Student: What is the target, and where is its site? I have these starting sequences.

Target: MAESLASYPVGWDSWTEVRQGMIYPAASEPPASASLFRQAVFQSYNWVNGSQGSSVAIFVNPSKLEQYLSHGPYSDGPTIVAYAEEAGLILVTEHIGGEAIFGSYNTKGEDVSHSHYSLRPDVCESCHSTYQEYCSHGVCSDFDEKQKSFK

Minibinder, 73 residues: GLEIEISYLNEDYKPPKEVIEKIKEKLLKNPEKVIEKLKENGGMNYLIKVNGKVFFGPPKFSVEDVEEMFSSI

Here is the predicted structure of the unmutated complex.
């Protein structure tokens, strides 16, 4: 049974916002010529918010902002929150001992990793470790497309 | 016929063989329904090519997870 590995970070909504992105609605399926990463992100989250997508804001704990901006490697590194506002989803990446761990929560701080396969920590890990052109040390950026999405 | 090919994007992650065989079994039984489910439950690290069209395989799991995912099939 899936359970979040990263903890819900108390106070994250007052942290430093470092990026904005979007979860695209199911009606906005990327073309087959799009990168496999873009296609994978769409397939993972096209269900979000009744398939209507969501704006996303990325927050980082302020004390680790400089380390986050260095783009890794991380030993005890930043904690990153991807907040899908319209969906009420809080996706957490925490760096402990150089390893990224993941968690999925609602706005009440309740663990929702069981509610969908794409919210399971092992699925997060799999994607964050597979797409090395877009993901470094467990942190993903969509640059070109890369800087418009998280994880 | 129905042609099914599996490609792995990350060699450090491969589903157990039993999981792959179960997915193929479901595809042979009802390819349209399986494809519909694959589009809804996209995986990230391996591909299933069905008659030349590429789909993401479901997240790595047990045979039981595959049975649950495709329970209508």
């Amino acid at each position: 049974m899936a359970e979040s590995l990263a903890s819900y970070p108390v106070g994250w909504d007052s942290w430093t916002e470092v990026r904005q992105g979007m979860i695209y609605p199911a009606a906005s399926e990327p073309p087959a010529s799009a990168s496999l990463f873009r296609q994978a992100v769409f397939q993972s989250y096209n269900w979000v918010n009744g398939s209507q997508g969501s704006s996303v804001a990325i927050f980082v704990n302020p004390s680790k902002l400089e380390q986050y901006l260095s783009h890794g490697p991380y030993s005890d590194g930043p904690t990153i929150v991807a907040y899908a506002e319209e969906a009420g989803l809080i996706l957490v990446t925490e760096h402990i001992g150089g390893e990224a761990i993941f968690g999925s929560y609602n706005t009440k701080g309740e663990d929702v990793s069981h509610s969908h396969y794409s919210l399971r920590p092992d699925v997060c890990e799999s994607c964050h470790s597979t797409y090395q052109e877009y993901c470094s040390h467990g942190v993903c950026s969509d640059f070109d497309e890369k800087q418009k999405s998280f994880k | 016929g129905l042609e099914i090919e599996i490609s792995y994007l990350n060699e450090d992650y491969k589903p157990p063989k039993e999981v792959i065989e179960k997915i193929k079994e479901k595809l042979l039984k009802n390819p349209e329904k399986v494809i519909e489910k694959l589009k809804e439950n996209g995986g990230m690290n391996y591909l299933i090519k069905v008659n030349g069209k590429v789909f993401f395989g479901p997240p790595k799991f047990s045979v039981e997870d595959v049975e649950e995912m495709f329970s209508s099939i």

Tutor: It is a cytochrome P460 domain-containing protein from Vibrio, possibly just one domain of it. The site is mostly helical, taking in the stretches around target Gln43 and Ser126 and neighboring loops. All structures and binding effects here are computed, not measured in a laboratory. Each variant is compared with the template, the best design so far. The starting binder has no reliable docking position.

Student: What does Phe61→Lys do in a binder loop?

Tutor: Phe61 has no established partner, and the mutation is predicted to be damaging. The binder still does not settle, so contacts offer no explanation.

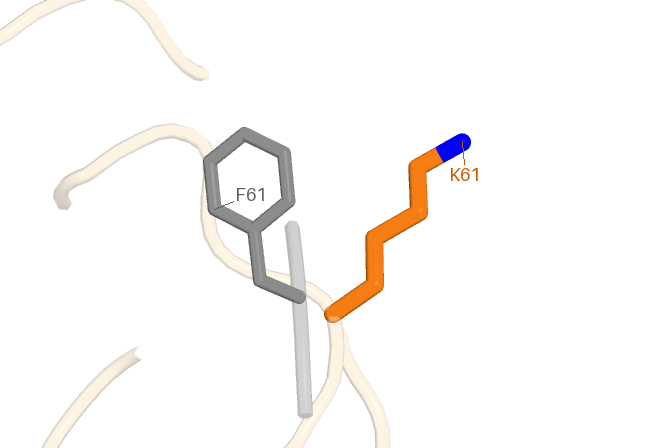
Phe61→Lys, with the old side chain gray and the new orange; target residues, blue elsewhere, are too distant to appear. Throughout, dashed lines are the polar contacts of just the one model drawn; the description keeps to bonds found in a majority of the models.

Student: And Leu47→Ala + Asp65→Thr, in the binder's second strand and third helix?

Tutor: Neither original residue has defined contacts. The pair is predicted to be damaging. Docking stays uncertain, and neither mutation can be singled out.

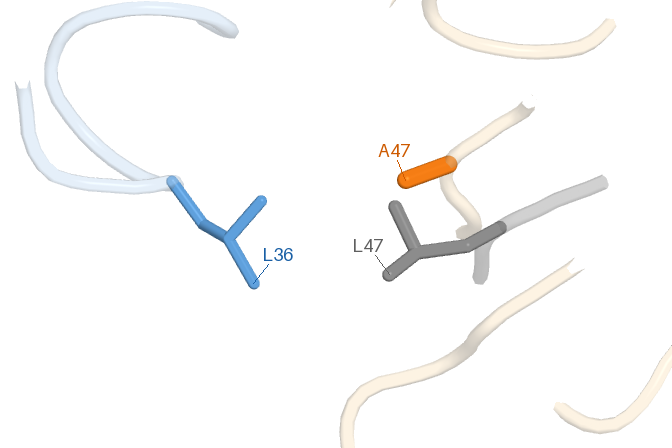
Leu47→Ala, shown with target Leu36.

Student: What about Lys39→Ser in the second helix?

Tutor: Lys39 also lacks a known partner. Shortening it to serine is predicted to be damaging, with no dependable complex to show why.

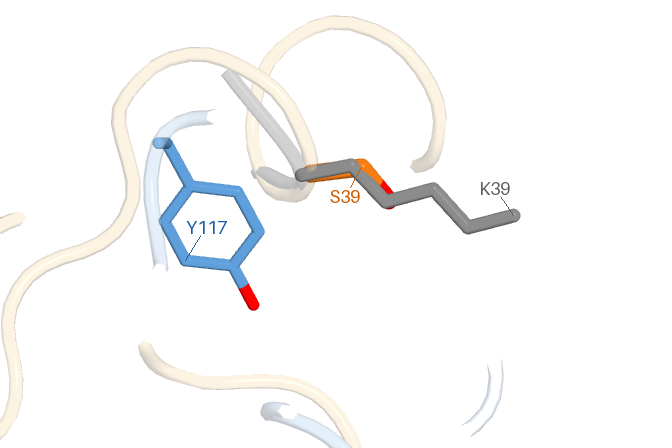
Lys39→Ser, shown with target Tyr117.

Student: How does Lys60→Val fare?

Tutor: This loop lysine has no assignable contacts. Valine is predicted to be advantageous and enters the template. The binder now docks, with Val60 grazing target Tyr117. A nonpolar side chain may suit that ring, though so light a touch hardly explains the gain.

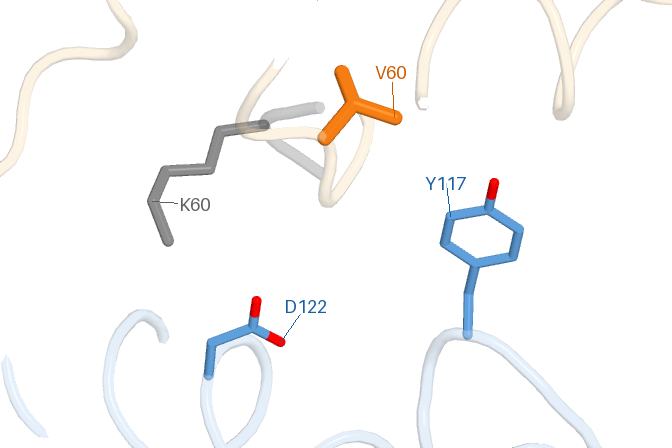
Lys60→Val, shown with target Tyr117 and Asp122.

Student: What happens with Leu9→Gln?

Tutor: Leu9, in a binder loop, rests against target Tyr131. The swap is predicted to be damaging. Docking becomes unreliable, perhaps because a polar amide covers the aromatic ring less well than leucine.

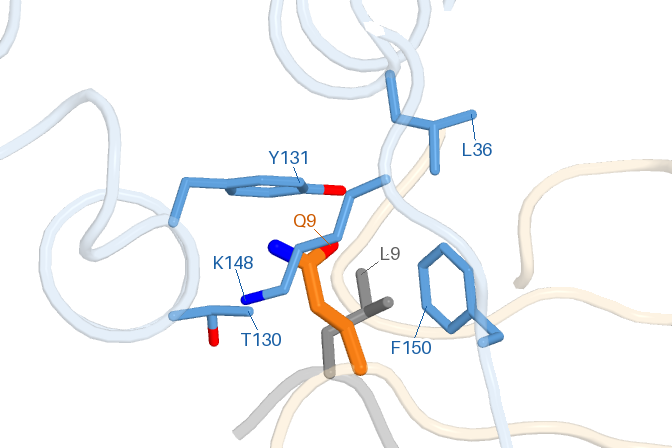
Leu9→Gln, shown with target Leu36, Thr130 and Tyr131.

Student: And Tyr13→Arg?

Tutor: The binder's loop residue Tyr13 lies against target Ser129. Arginine is predicted to be damaging, leaving no clear binding position. A flexible, charged chain may be a poor substitute for a flat ring against this helix.

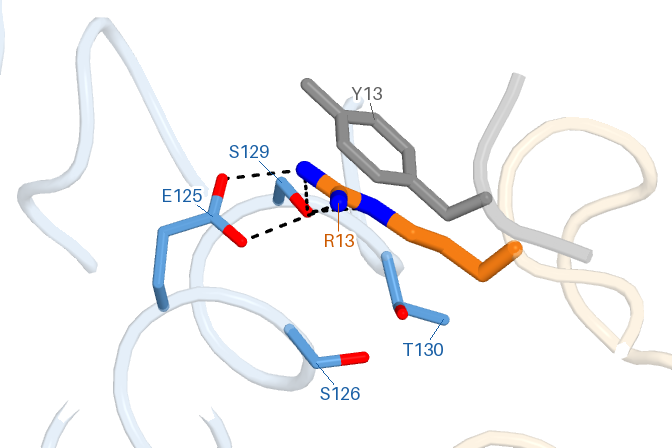
Tyr13→Arg, shown with target Glu125, Ser126, Ser129 and Thr130.

Student: What does the charge reversal Glu40→Lys do?

Tutor: Glu40, in the binder's second helix, only brushes target Gln43 and Asn46. The mutation is predicted to be tolerated, with no real change, so the template keeps glutamate. Lys40 finds no lasting partner, although binder Gly43, Met44 and Asn45 gain contacts with target Ser44, Val123 and Ser126, respectively. Charge alone seems to matter little here.

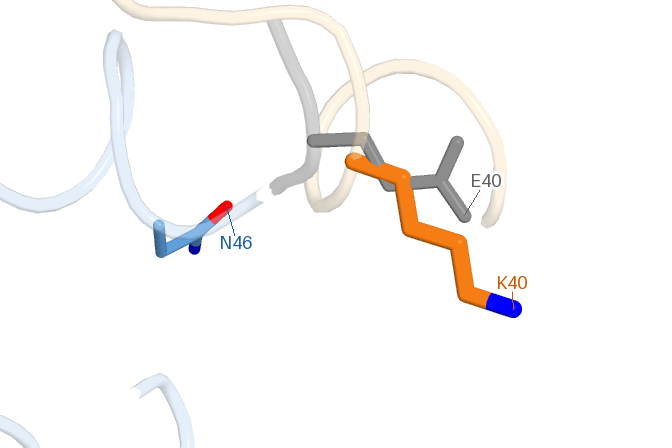
Glu40→Lys, shown with target Asn46.

Student: How about Phe56→Met in the third strand?

Tutor: Phe56 sits against target Leu36, Gln39 and Ala40. Methionine is predicted to be tolerated, about level with the template, and is not adopted. It keeps Gln39 and Ala40, loses Leu36 and makes a backbone hydrogen bond to target Gln43, while contacts elsewhere come and go. Another large hydrophobic side chain apparently covers enough of this helix.

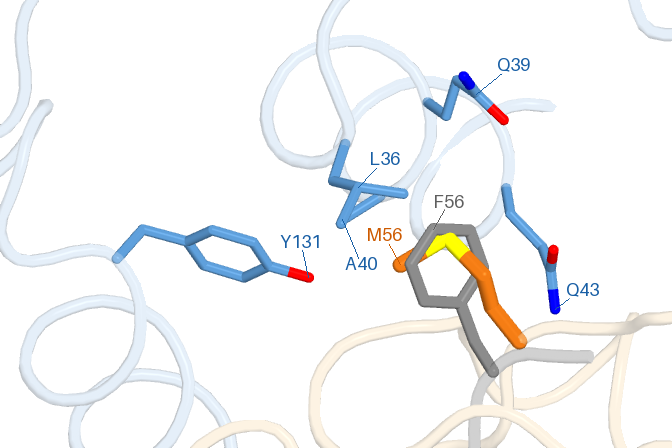
Phe56→Met, shown with target Leu36, Gln39, Ala40 and Gln43.

Student: What about Tyr13→Gly?

Tutor: This removes the ring that meets target Ser129, and it is predicted to be severely damaging. The binder has no settled placement. Glycine probably both gives up the packing and loosens the loop.

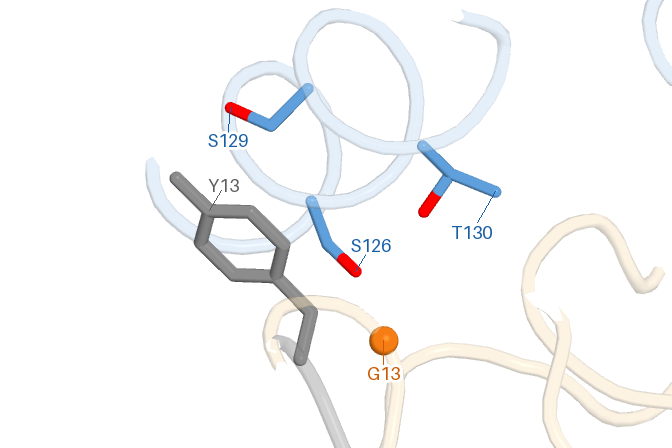
Tyr13→Gly, shown with target Ser126, Ser129 and Thr130.

Student: And Phe56→Thr?

Tutor: Here the side chain covering target Leu36, Gln39 and Ala40 is replaced again. The result is predicted to be severely damaging, and reliable docking disappears. Given the methionine result, threonine is probably too short and polar for this patch.

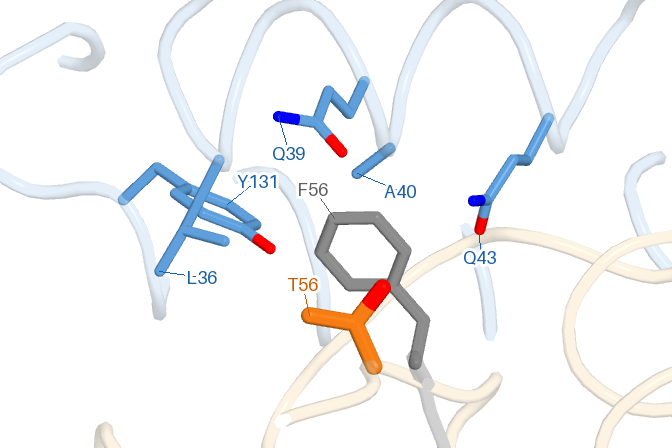
Phe56→Thr, shown with target Leu36, Gln39, Ala40 and Gln43.

Student: What does Tyr13→His do?

Tutor: It changes the ring beside target Ser129, and is predicted to be damaging. The complex is again ill-defined. With arginine and glycine also worse, the position seems to need tyrosine's size or hydroxyl, beyond simply having a ring.

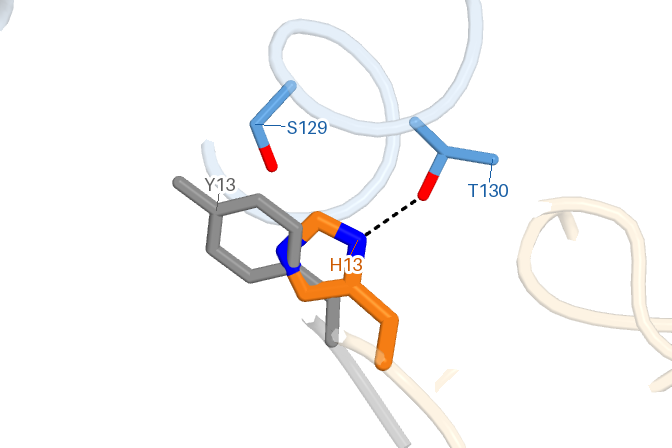
Tyr13→His, shown with target Ser129 and Thr130.

Student: How does Leu9→Phe + Gly42→Met fare?

Tutor: Binder Leu9 touches target Tyr131, and the backbone of loop residue Gly42 hydrogen-bonds to target Ser44. Together the mutations are predicted to be severely damaging. No trustworthy arrangement remains. Either larger side chain could crowd the interface, but their effects cannot be separated.

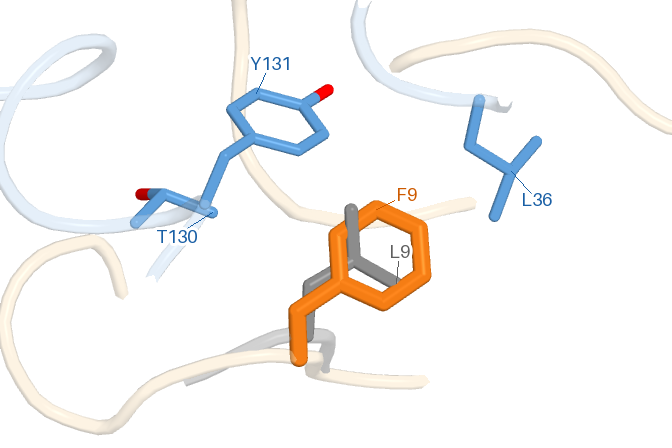
Leu9→Phe, shown with target Leu36, Thr130 and Tyr131.

Student: What about Asp65→Glu?

Tutor: Asp65 packs against target Tyr117, hydrogen-bonds to it through the backbone, and forms a salt bridge with target Arg120. Lengthening it is predicted to be advantageous, and Glu65 joins the template. The packing and salt bridge persist without that hydrogen bond. Binder Asn10 and Tyr13 gain hydrogen bonds to target Thr130 and Glu125, respectively, while Met44 and Phe61 lose contacts. The extra reach may let the binder sit more favorably.

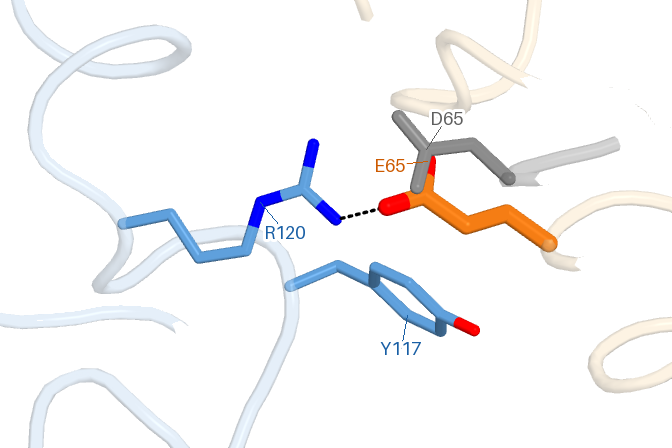
Asp65→Glu, shown with target Tyr117 and Arg120.

Student: And Asn45→Pro + Val60→Leu, both in loops?

Tutor: Asn45 hydrogen-bonds to target Ser126 and touches Thr130, while Val60 leans on target Tyr117. This combination is predicted to be advantageous, so both carry forward. Pro45 lies against Ser126 and Thr130, and Leu60 stays on Tyr117, now joined by binder Asn41. Proline may stiffen its loop and leucine may cover the ring better, but neither is tested alone here.

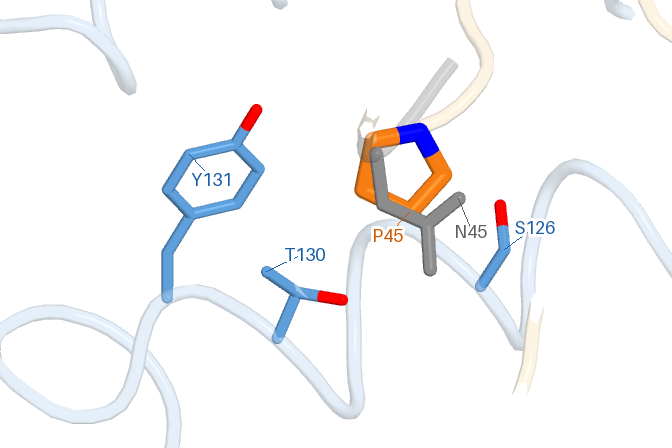
Asn45→Pro, shown with target Ser126, Thr130 and Tyr131.

Student: What happens with Gly42→Arg?

Tutor: In this template Gly42 only skims target Gln43. Arginine is predicted to be severely damaging, and the binder loses its defined position. The loop may need glycine's small size or backbone freedom, which would also fit the variant containing Met42.

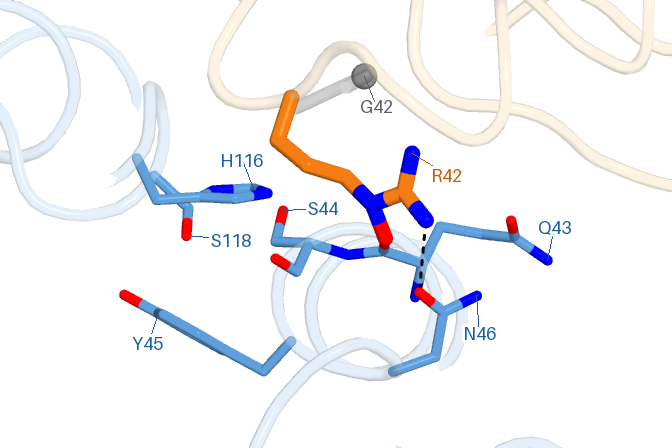
Gly42→Arg, shown with target Gln43, Ser44, Asn46 and His116.

Student: How about Glu40→Arg + Leu47→Val?

Tutor: Glu40 now makes a backbone hydrogen bond to target His116, and Leu47 has no persistent target contact. The pair is predicted to be strongly advantageous and becomes the template. Arg40 keeps that bond, lies against target Trp47 and hydrogen-bonds to Ser51. Binder Lys53 gains a salt bridge with target Glu29, and Val54 a backbone hydrogen bond to target Gln43. Arginine's flat guanidinium group suits both aromatic packing and hydrogen bonding, which may distinguish it from lysine. Val47 stays off the target but could contribute through the fold.

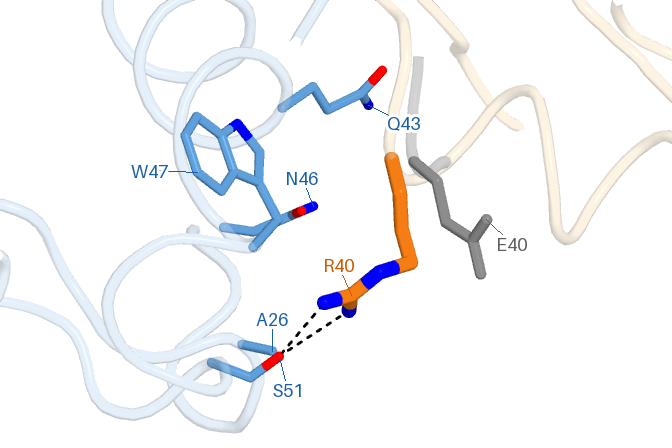
Glu40→Arg, shown with target Asn46, Trp47 and Ser51.

Student: And Tyr13→Asn + Arg40→Glu?

Tutor: Tyr13 now rests on target Ser126, while Arg40 engages target Trp47, Ser51 and His116. Replacing both is predicted to be severely damaging, with no credible docking left. Earlier templates dock with Glu40, whereas every other Tyr13 replacement disrupts docking, so losing tyrosine plausibly contributes. The share of each is unresolved.

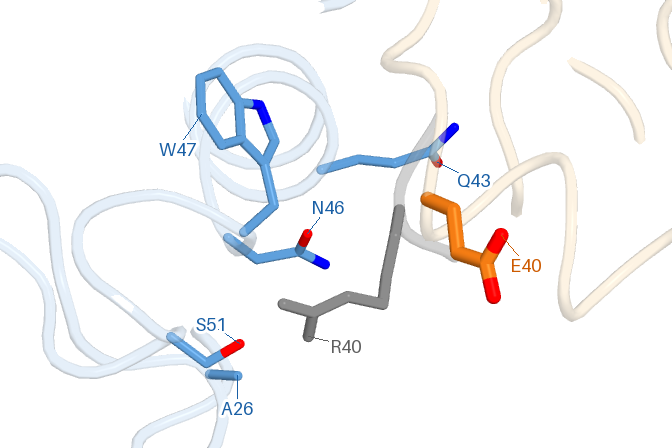
Arg40→Glu, shown with target Asn46, Trp47 and Ser51.

Student: What does Leu38→Thr do in the second helix?

Tutor: Leu38 has no stable contact with the target in this template. The mutation is predicted to be severely damaging, and the docking is lost. Direct contacts don't explain this. Leucine may support the binder's core, and branched threonine generally suits helices less well.

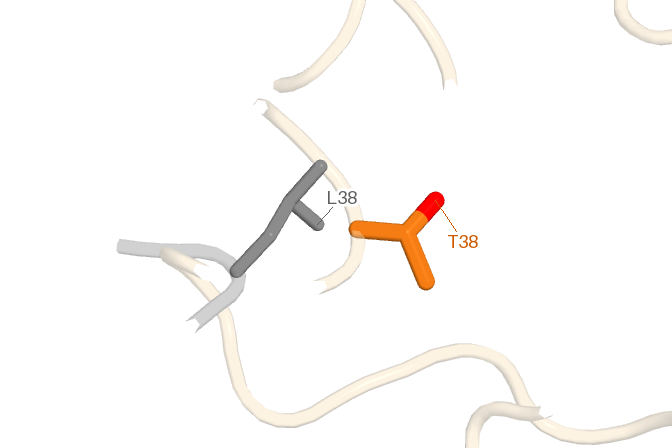
Leu38→Thr, with no target residue near enough to draw.

Student: What about Pro45→Thr?

Tutor: Pro45 nestles against target Ser126 and Thr130. Threonine is predicted to be severely damaging, although it keeps both contacts and adds target Cys127. Other contacts appear, including a restored salt bridge from binder Glu65 to target Arg120. But binder Leu9 leaves target Leu36, Asn41 leaves Tyr117, and Lys53 loses Glu29. Proline's rigidity may hold the wider interface in register.

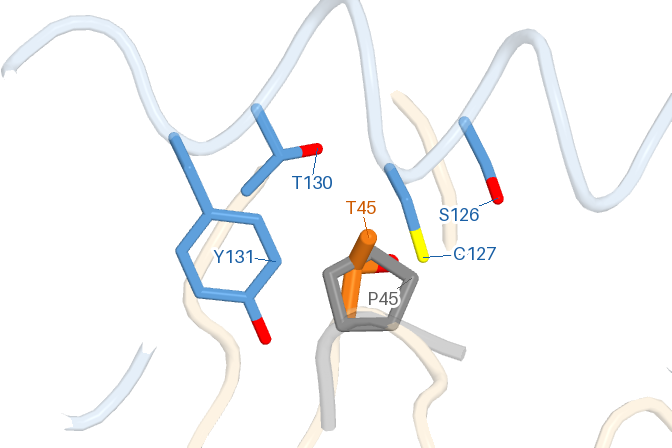
Pro45→Thr, shown with target Ser126, Cys127, Thr130 and Tyr131.

Student: Which design is best overall?

Tutor: The one carrying Glu40→Arg + Asn45→Pro + Leu47→Val + Lys60→Leu + Asp65→Glu. It is predicted to bind far better than the start, with a well-defined modelled interface.

Its sequence: GLEIEISYLNEDYKPPKEVIEKIKEKLLKNPEKVIEKLKRNGGMPYVIKVNGKVFFGPPLFSVEEVEEMFSSI

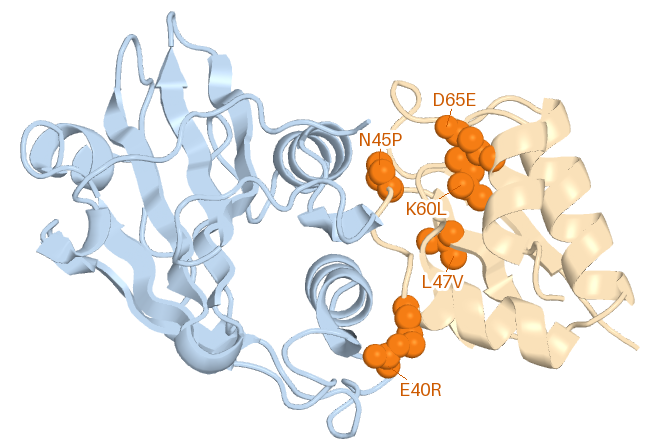
The final complex, with the target pale blue, the binder pale orange and side chains that differ from the start as orange spheres.

Student: So what does this target want from a binder?

Tutor: The predictions favor a large hydrophobic residue at binder position 56, phenylalanine or methionine, over the helix bearing target Gln39 and Ala40, with backbone bonds from positions 54 and 56 to Gln43. They favor Leu9 against target Leu36 and Tyr131, and Tyr13 and a rigid Pro45 along the helix bearing Ser126, supported by Asn10 and Met44. Arg40 reaches target Trp47 and Ser51, though its gain comes together with Val47, and Lys53 pairs with target Glu29.

Binder Asn41, Pro59 and Met69 cover target Tyr117. Nearby, a nonpolar residue at 60 and glutamate at 65 are favored, although neither holds a steady contact in the final model.

The predictions argue against replacing Tyr13, putting glutamine at 9, adding bulk at Gly42, or placing threonine at 38, 45 or 56. Even a residue away from the target, like Leu38, can be worth preserving.